# Substitutions in a minibinder against a Salipaludibacillus DUF1850 protein

The target, a DUF1850 domain-containing protein from Salipaludibacillus, or possibly one domain of it: MTGKLLAAAMMILAGTFTASLFQSDEEHVRLIFEEARTGEVLLEAEANKGDRLTFSWIHSVEKTPWNETYEIQEDNSLLLKSTSFASYGAGVPHQKGEMKIENGLITYDNIDEHIDNLSWIHSHEANHEMNLNNEIILSVNDLPHHEAIRLTVKKR

The starting design, a minibinder of 93 residues: MKLRVTFDEDDAFVKDVLTEEDKRFIVESLAERLGDPSSFGAPLRSESGRVFTPIAFDVFEDDDGSTVYFFTIDHAEDDGRLARFWVELTEEN

This is the structural model for those sequences.
């Protein structure tokens, strides 16, 4: 009696565990950082659909901070949720969403613009950095200086 | 001054949507701004109605003495799609 009850409980627990693993695998994605001209993979990171990416750098002309927050979508695209910068000077995007000013920074929230991949010219002087849910996944020295980078979200 | 121009030709928007007229407009507009960095971020509105916004700029000197200018350009479509691509302009000395 006891052995059969224990075996049934372990089967239920194993079934639950298996279902949880399958659900986790379906949500799991890879972030692929490529050199844009060659397609060479330079860096990879693991993420999940619904995760937030924060892309940060120093504005090339004004030398002030710039941040963008993206959400990883179910179709493996990125949704631009917010951007934050110091002034409208040289090099700021057209603004969409709800504007506010906090601590000397201009922030646009609820932008909701869809992009399939993210491209930039990596610069150690611009201190390009990326966080995934507040964890650093790209430090500026992880990628080569003055190289064109393309970030793509791919399923596992 | 002679400029060599390279677009991110592997980018789908650059390859499949940008016209040669759009590319010429972007290059000519950026080239006019190289002498005035404060103007780099002003939107570029083409005759086709597309708006291109330079959101980042970098410059360095290559080994052969050429000056290389990198621009990252945003274009937002009315349907909520965002394209971001780079353009490289090289000025020979």
């Amino acid at each position: 009696m006891t052995g059969k009850l224990l075996a049934a409980a372990m089967m239920i627990l194993a079934g639950t565990f298996t279902a949880s693993l399958f659900q986790s695998d379906e949500e799991h994605v890879r972030l692929i950082f490529e050199e844009a001209r060659t397609g060479e993979v330079l860096l990879e990171a693991e993420a999940n659909k619904g995760d937030r990416l924060t892309f940060s750098w120093i504005h090339s002309v004004e030398k002030t901070p710039w941040n963008e927050t993206y959400e990883i979508q179910e179709d493996n695209s990125l949704l631009l949720k917010s951007t934050s910068f110091a002034s409208y000077g040289a090099g700021v995007p057209h603004q969409k969403g709800e504007m506010k000013i906090e601590n000397g920074l201009i922030t646009y929230d609820n932008i909701d613009e869809h992009i399939d991949n993210l491209s930039w010219i990596h610069s150690h002087e611009a201190n390009h950095e990326m966080n995934l849910n507040n964890e650093i996944i790209l430090s500026v020295n992880d990628l080569p200086h003055h190289e064109a980078i393309r970030l793509t979200v791919k399923k596992r | 001054m002679k400029l060599r121009v390279t677009f991110d030709e592997d980018d789908a928007f650059v390859k499949d949507v940008l016209t040669e007229e759009d590319k010429r407009f972007i290059v000519e507009s950026l080239a006019e701004r190289l002498g005035d960095p404060s103007s780099f971020g002003a939107p570029l509105r083409s005759e086709s109605g597309r708006v291109f916004t330079p959101i980042a700029f970098d410059v360095f000197e290559d080994d052969d003495g050429s000056t290389v200018y990198f621009f990252t350009i945003d274009h937002a479509e009315d349907d909520g799609r965002l394209a971001r691509f780079w353009v490289e302009l090289t000025e020979e000395n």

The site consists of target strands and neighbouring loops. Binder strand 3 lies by target Ser60 and His146, while binder strand 5 runs from target His114 past Leu118 and Ile121 to Arg37. A binder loop reaches target Arg150.

All structures and outcomes here are computed predictions, not laboratory measurements. Each variant carries one substitution and is compared with the reference, the best design up to that point.

## The edges of the interface

Problem: What happens on changing binder Thr53 to Gly, in strand 3?

Solution: The variant is far inferior by the score. Thr53 only grazes target Val92, yet with glycine the model cannot place the binder confidently. Threonine's branched side chain favors strands, whereas glycine makes the backbone flexible, so the cost may lie in the binder's own shape. The starting design remains the reference.

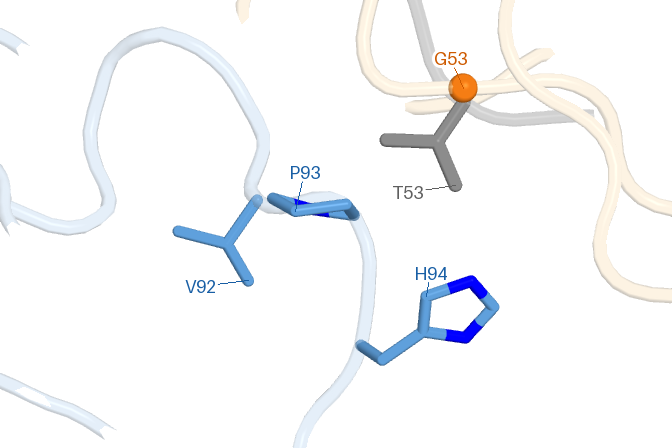
Binder Thr53 to Gly near target Val92, Pro93 and His94, with the old side chain gray, the new one orange and target residues blue. Here and below, any dashes link polar atoms that lie close in one sampled model; the text counts only contacts that most of the models share.

Problem: How does the design fare on changing Asp11 to Trp, in a binder loop?

Solution: It is expected to be a much weaker binder, and the substitution is dropped. Asp11 makes faint contact with target Asn117 and Arg150, while tryptophan rests against target Asp116 and Asn117. Elsewhere, binder Phe57 and Arg84 gain packing, but Arg84 loses its hydrogen bond to target Tyr70. A large aromatic ring may be a poor match for this polar patch.

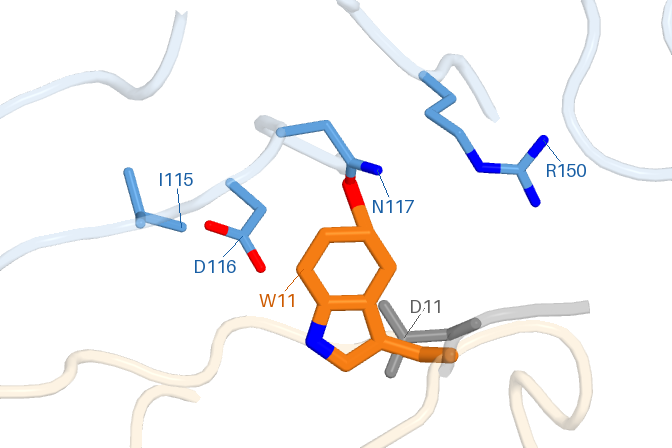
Binder Asp11 to Trp, with target Asp116, Asn117 and Arg150.

Problem: What follows from changing Pro54 to Val, in binder strand 3?

Solution: The two designs are about level by the score. Proline brushes target Gly91, and valine brushes both Gly91 and Ala90. Either small nonpolar side chain seems acceptable at so light a contact, and the reference keeps proline.

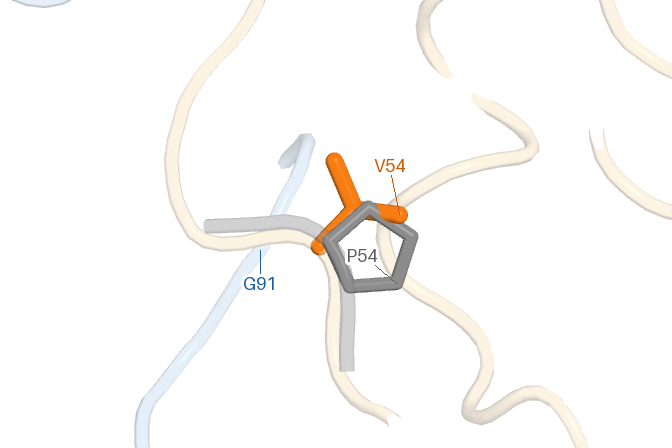
Binder Pro54 to Val beside target Gly91.

Problem: What is the effect of changing Ala76 to Tyr, in binder strand 4?

Solution: By the score, this variant is far inferior. Alanine hardly reaches target Glu113. Tyrosine lies against target Glu113 and Pro93 and hydrogen bonds to Gln95, and binder Phe57 gains packing with target Ser60. These added contacts do not explain the result, though the ring could be awkward to accommodate. Alanine stays.

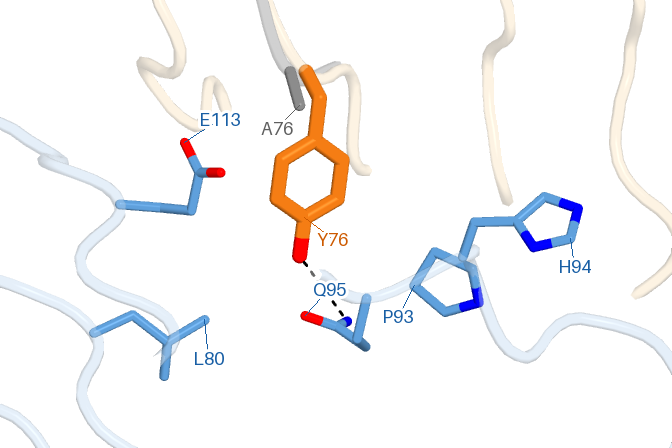
Binder Ala76 to Tyr, with target Pro93, Gln95 and Glu113.

## Around target Arg37

Problem: How does changing Asp10 to Arg, in a binder loop, affect the design?

Solution: The variant is expected to be a stronger binder, and it becomes the reference. Asp10 only skims target Ala36, Arg37 and Arg150. Arginine packs against target Arg37 and Thr38, and binder Trp86 gains contact with target Ala36. The new positive charge sits close to target Arg150, so the packing of the longer side chain probably outweighs some repulsion.

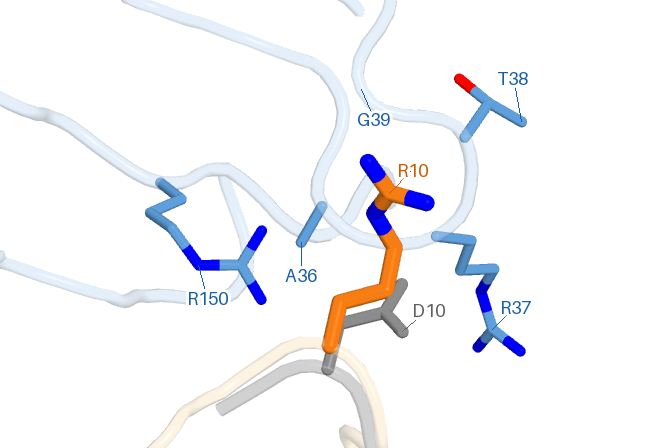
Binder Asp10 to Arg, with target Ala36, Arg37, Thr38 and Arg150.

Problem: What comes of changing Trp86 to Arg, in binder strand 5?

Solution: A much weaker binder is expected. Tryptophan fits among target Ala36, Arg37, Ile121 and Ala148. Arginine still meets Ile121 and Ala148 and adds target Ser119 and Trp120, but it brings its charge near both Arg37 and Arg150. Losing the broad ring while crowding like charges is the likely cost, which a few new contacts elsewhere do not offset. Trp86 is retained.

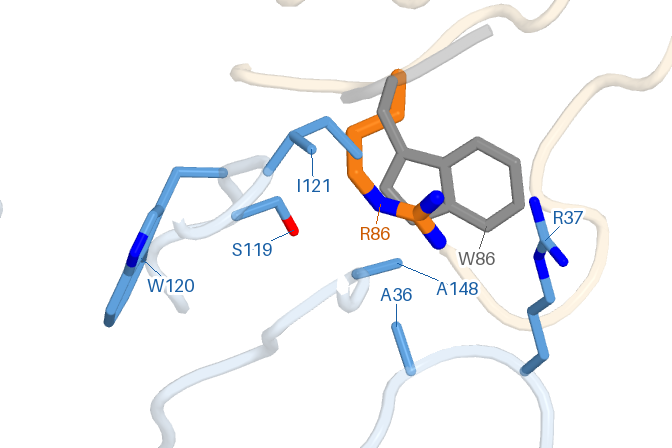
Binder Trp86 to Arg among target Ala36, Arg37, Ile121 and Ala148.

Problem: Further along binder strand 5, what does changing Glu88 to Asn do?

Solution: The result is inferior by the score. Glutamate forms a salt bridge with target Arg37, whereas the shorter, neutral asparagine finds no lasting contact with the target. Binder Thr53 and Ile55 pick up packing against target Pro93, but that apparently does not replace the charge pair. The reference keeps Glu88.

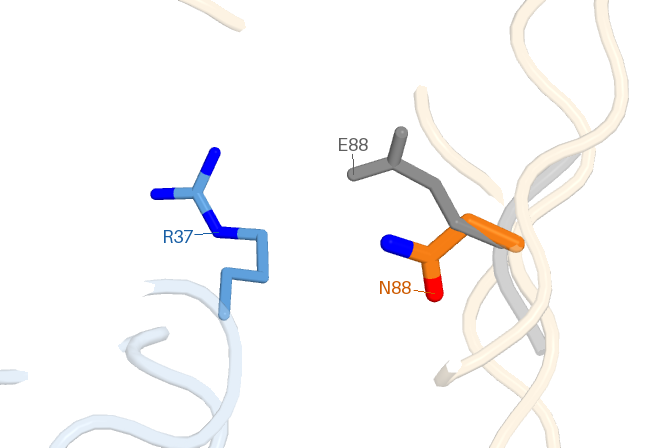
Binder Glu88 to Asn, with target Arg37.

## Along target His114 to Ser119

Problem: What happens on changing Leu82 to Gln, in binder strand 5?

Solution: This variant is expected to bind far more weakly and is set aside. Leucine nestles against target His94 and Ile115, while its backbone hydrogen bonds to the backbone of target His114. With glutamine, no reliable bound arrangement emerges. A polar amide probably cannot supply the hydrophobic packing that supports this pairing of strands.

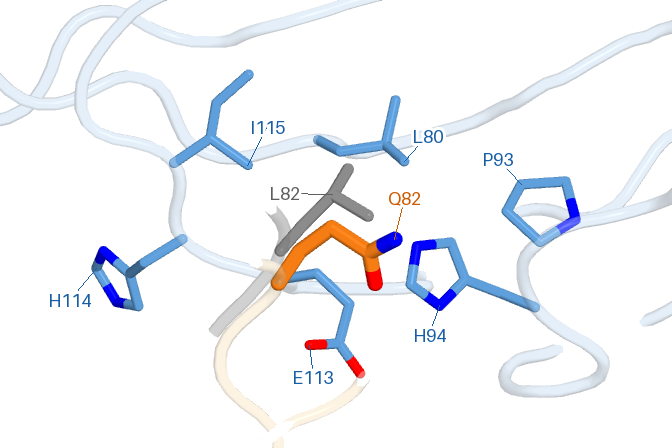
Binder Leu82 to Gln, with target His94, His114 and Ile115.

Problem: On the same binder strand, what is the outcome of changing Arg84 to Gln?

Solution: It is far inferior by the score. Arginine makes a salt bridge with target Glu68, hydrogen bonds to Tyr70 and lies along Leu118 and Ser119. The glutamine variant has no dependable docked position. Glutamine can form hydrogen bonds, but it lacks the charge and reach that seem to matter here. Arg84 stays.

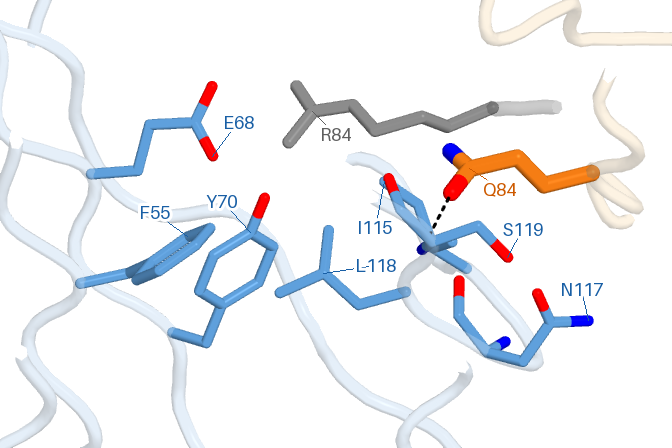
Binder Arg84 to Gln, with target Glu68, Tyr70, Leu118 and Ser119.

## Target Ser60 and Glu68

Problem: How does the design respond to changing Gly41 to Tyr, in a binder loop?

Solution: Predicted binding is essentially unchanged. Glycine makes a backbone hydrogen bond with the backbone of target Ala90. Tyrosine instead leans on target His59 and Val61 and hydrogen bonds to Ser60, while binder Ile55 gains contact with target Pro93. The exchange appears to be roughly even, and it is not carried forward.

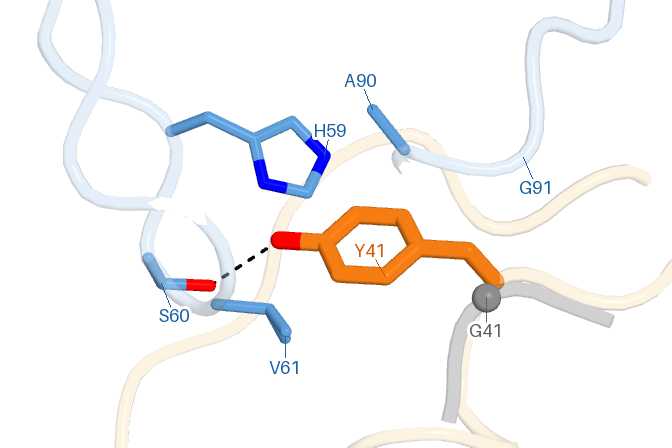
Binder Gly41 to Tyr, with target His59, Ser60, Val61 and Ala90.

Problem: Back on binder strand 5, what results from changing Arg84 to Tyr?

Solution: The variant is expected to be a far weaker binder, and it is discarded. As with glutamine, the position of the binder becomes uncertain. Tyrosine offers bulk and a hydroxyl group, but it cannot reproduce the salt bridge to target Glu68. Both replacements are neutral, which suggests that this spot needs a positive charge on a long, flexible side chain.

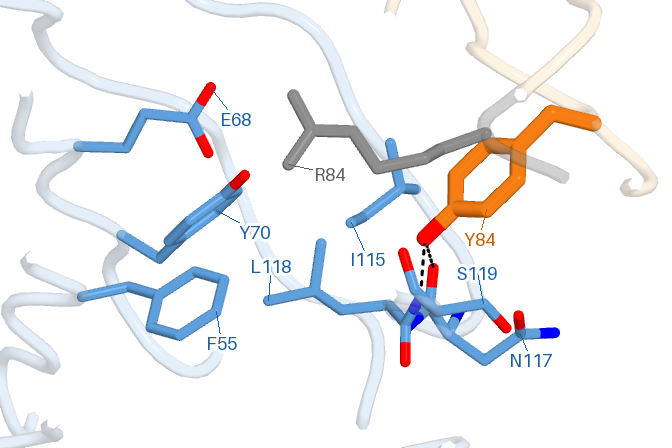
Binder Arg84 to Tyr, with target Glu68, Tyr70 and Leu118.

Problem: What does changing Ala56 to Asp, in binder strand 3, do to the design?

Solution: The variant is superior by the score and becomes the reference, with Arg10 still in place. Alanine scarcely contacts target Ser60. Aspartate hydrogen bonds to target Trp57 and Ser60, including the Ser60 backbone, and packs against His59. Binder Ile55 gains a backbone hydrogen bond to target His59, and binder Thr53 settles against target Gly91.

The short carboxylate seems well placed to accept hydrogen bonds from this stretch of the target. Binder Arg84 loses its bond to target Tyr70, which suggests that this bond is dispensable.

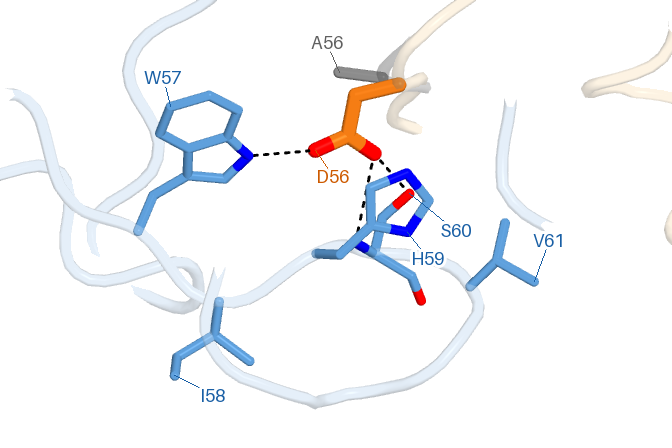
Binder Ala56 to Asp, with target Trp57, His59 and Ser60.

## The margins of binder strand 5

Problem: What is the consequence of changing binder Phe85 to Ser?

Solution: Much weaker binding is expected, so Phe85 stays. Both residues make only marginal contact with target Ser119, but the surrounding interface shifts. Binder Gly80 loses its backbone bond to target His114, Trp86 loses target Ile121, and Thr53 loses target Gly91. Binder Glu77 comes near the like charge of target Asp116, while binder Arg81 and Arg84 gain contacts.

Side chains alternate sides along a strand, so Phe85 probably faces into the binder and steadies its neighbours, Arg84 and Trp86.

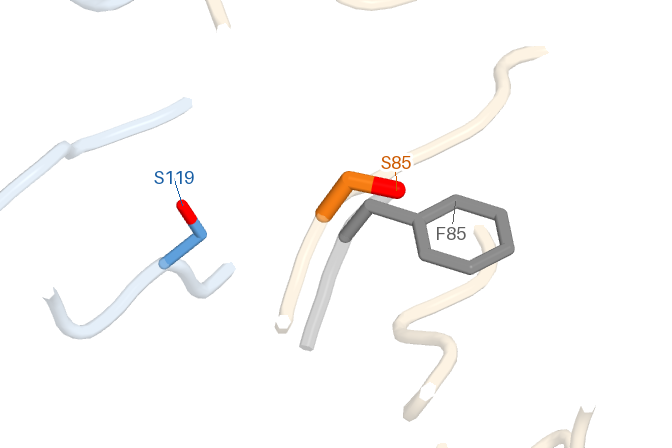
Binder Phe85 to Ser near target Ser119.

Problem: And what of changing binder Arg81 to His?

Solution: The variant is about equal to the reference by the score. Arginine and histidine each just graze target His114, so this side chain seems to contribute little to the interface. The reference keeps Arg81.

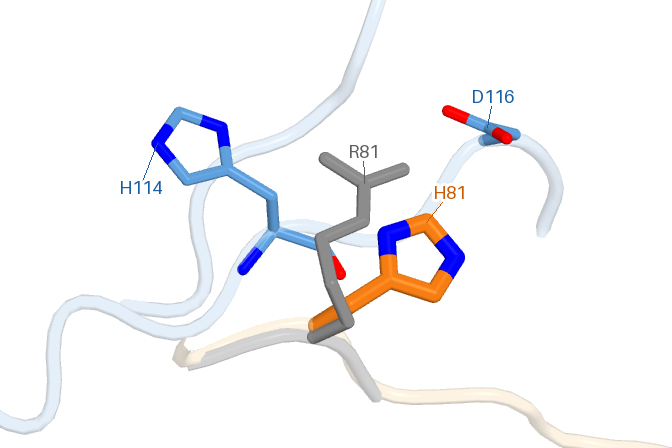
Binder Arg81 to His, with target His114 and Asp116.

## Near target Thr38 and Ile121

Problem: With binder Asp56 present, what happens on changing Arg10 to Asp, the starting residue of that loop position?

Solution: A weaker binder is expected, and Arg10 is kept. The packing against target Arg37 and Thr38 gives way to faint contacts with Ala36, Arg37 and Arg150, although binder Asp74 and Leu82 gain contact with target His94. Arginine is thus favored with or without Asp56, even though charge alone would suggest aspartate beside two target arginines.

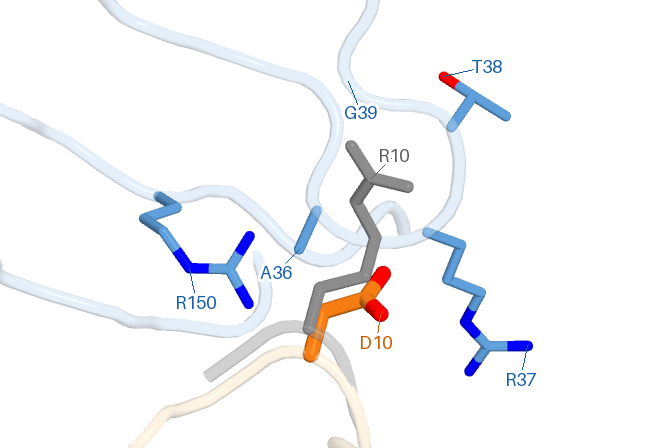
Binder Arg10 to Asp, with target Ala36, Arg37, Thr38 and Arg150.

Problem: How does changing Thr72 to Tyr, in binder strand 4, turn out?

Solution: By the score it is inferior, and it is not adopted. Threonine lightly touches target Ser119, Trp120 and Ile121. Tyrosine presses against Trp120 and Ile121 and hydrogen bonds to the Ile121 backbone. The contacts look favorable and leave the decline unexplained.

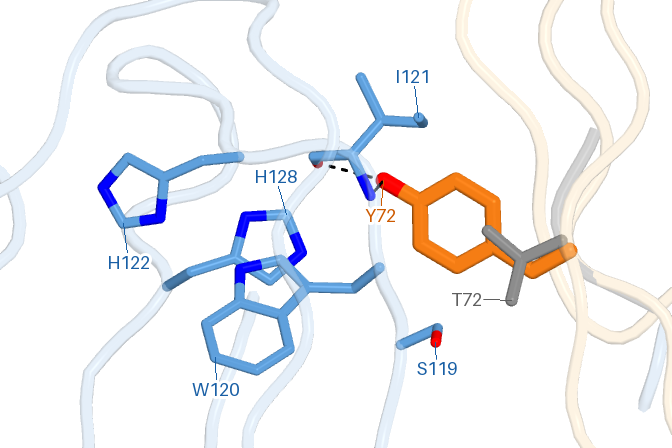
Binder Thr72 to Tyr, with target Ser119, Trp120 and Ile121.

## What the target asks of a binder

The best design carries Asp10 to Arg and Ala56 to Asp. It is far superior to the starting design by the score, and its interface is predicted with confidence.

Its sequence: MKLRVTFDERDAFVKDVLTEEDKRFIVESLAERLGDPSSFGAPLRSESGRVFTPIDFDVFEDDDGSTVYFFTIDHAEDDGRLARFWVELTEEN

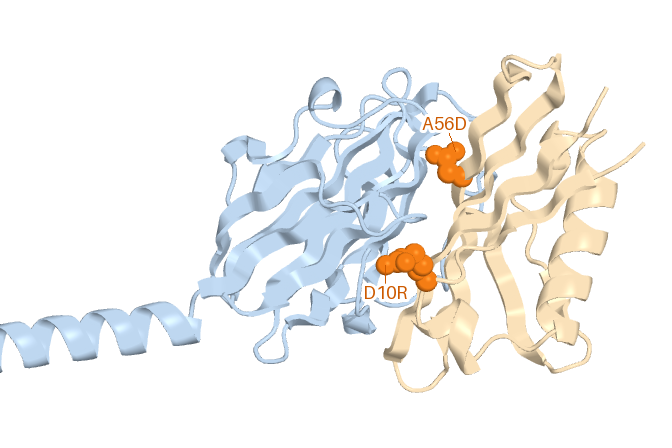
The whole final complex, with the target pale blue, the binder pale orange and the side chains that differ from the start shown as orange spheres.

The predictions favor a binder whose strand 5 pairs with the backbone of target His114 and presents four well-matched side chains. These are hydrophobic Leu82 against target Ile115, long and positive Arg84 toward target Glu68, aromatic Trp86 among target Ala36, Arg37, Ile121 and Ala148, and acidic Glu88 toward target Arg37.

They also favor a short hydrogen-bond acceptor, binder Asp56, at target Trp57 and Ser60, and a long side chain, binder Arg10, across target Arg37 and Thr38. Binder Asp8 pairs with target Arg150, Asp58 and Phe60 meet target His146, and Phe70 lies against target Arg37 and Ile121, though none of these binder residues is varied here.

Binder positions 41, 54 and 81 tolerate the substitutions tried. The predictions disfavor removing the charges at binder positions 84 and 88, making 82 polar or 86 positive, and placing large aromatics at 11, 72 or 76, even when they add contacts. They also favor keeping binder Thr53 and Phe85, which touch the target only modestly but may hold the binding strands in shape.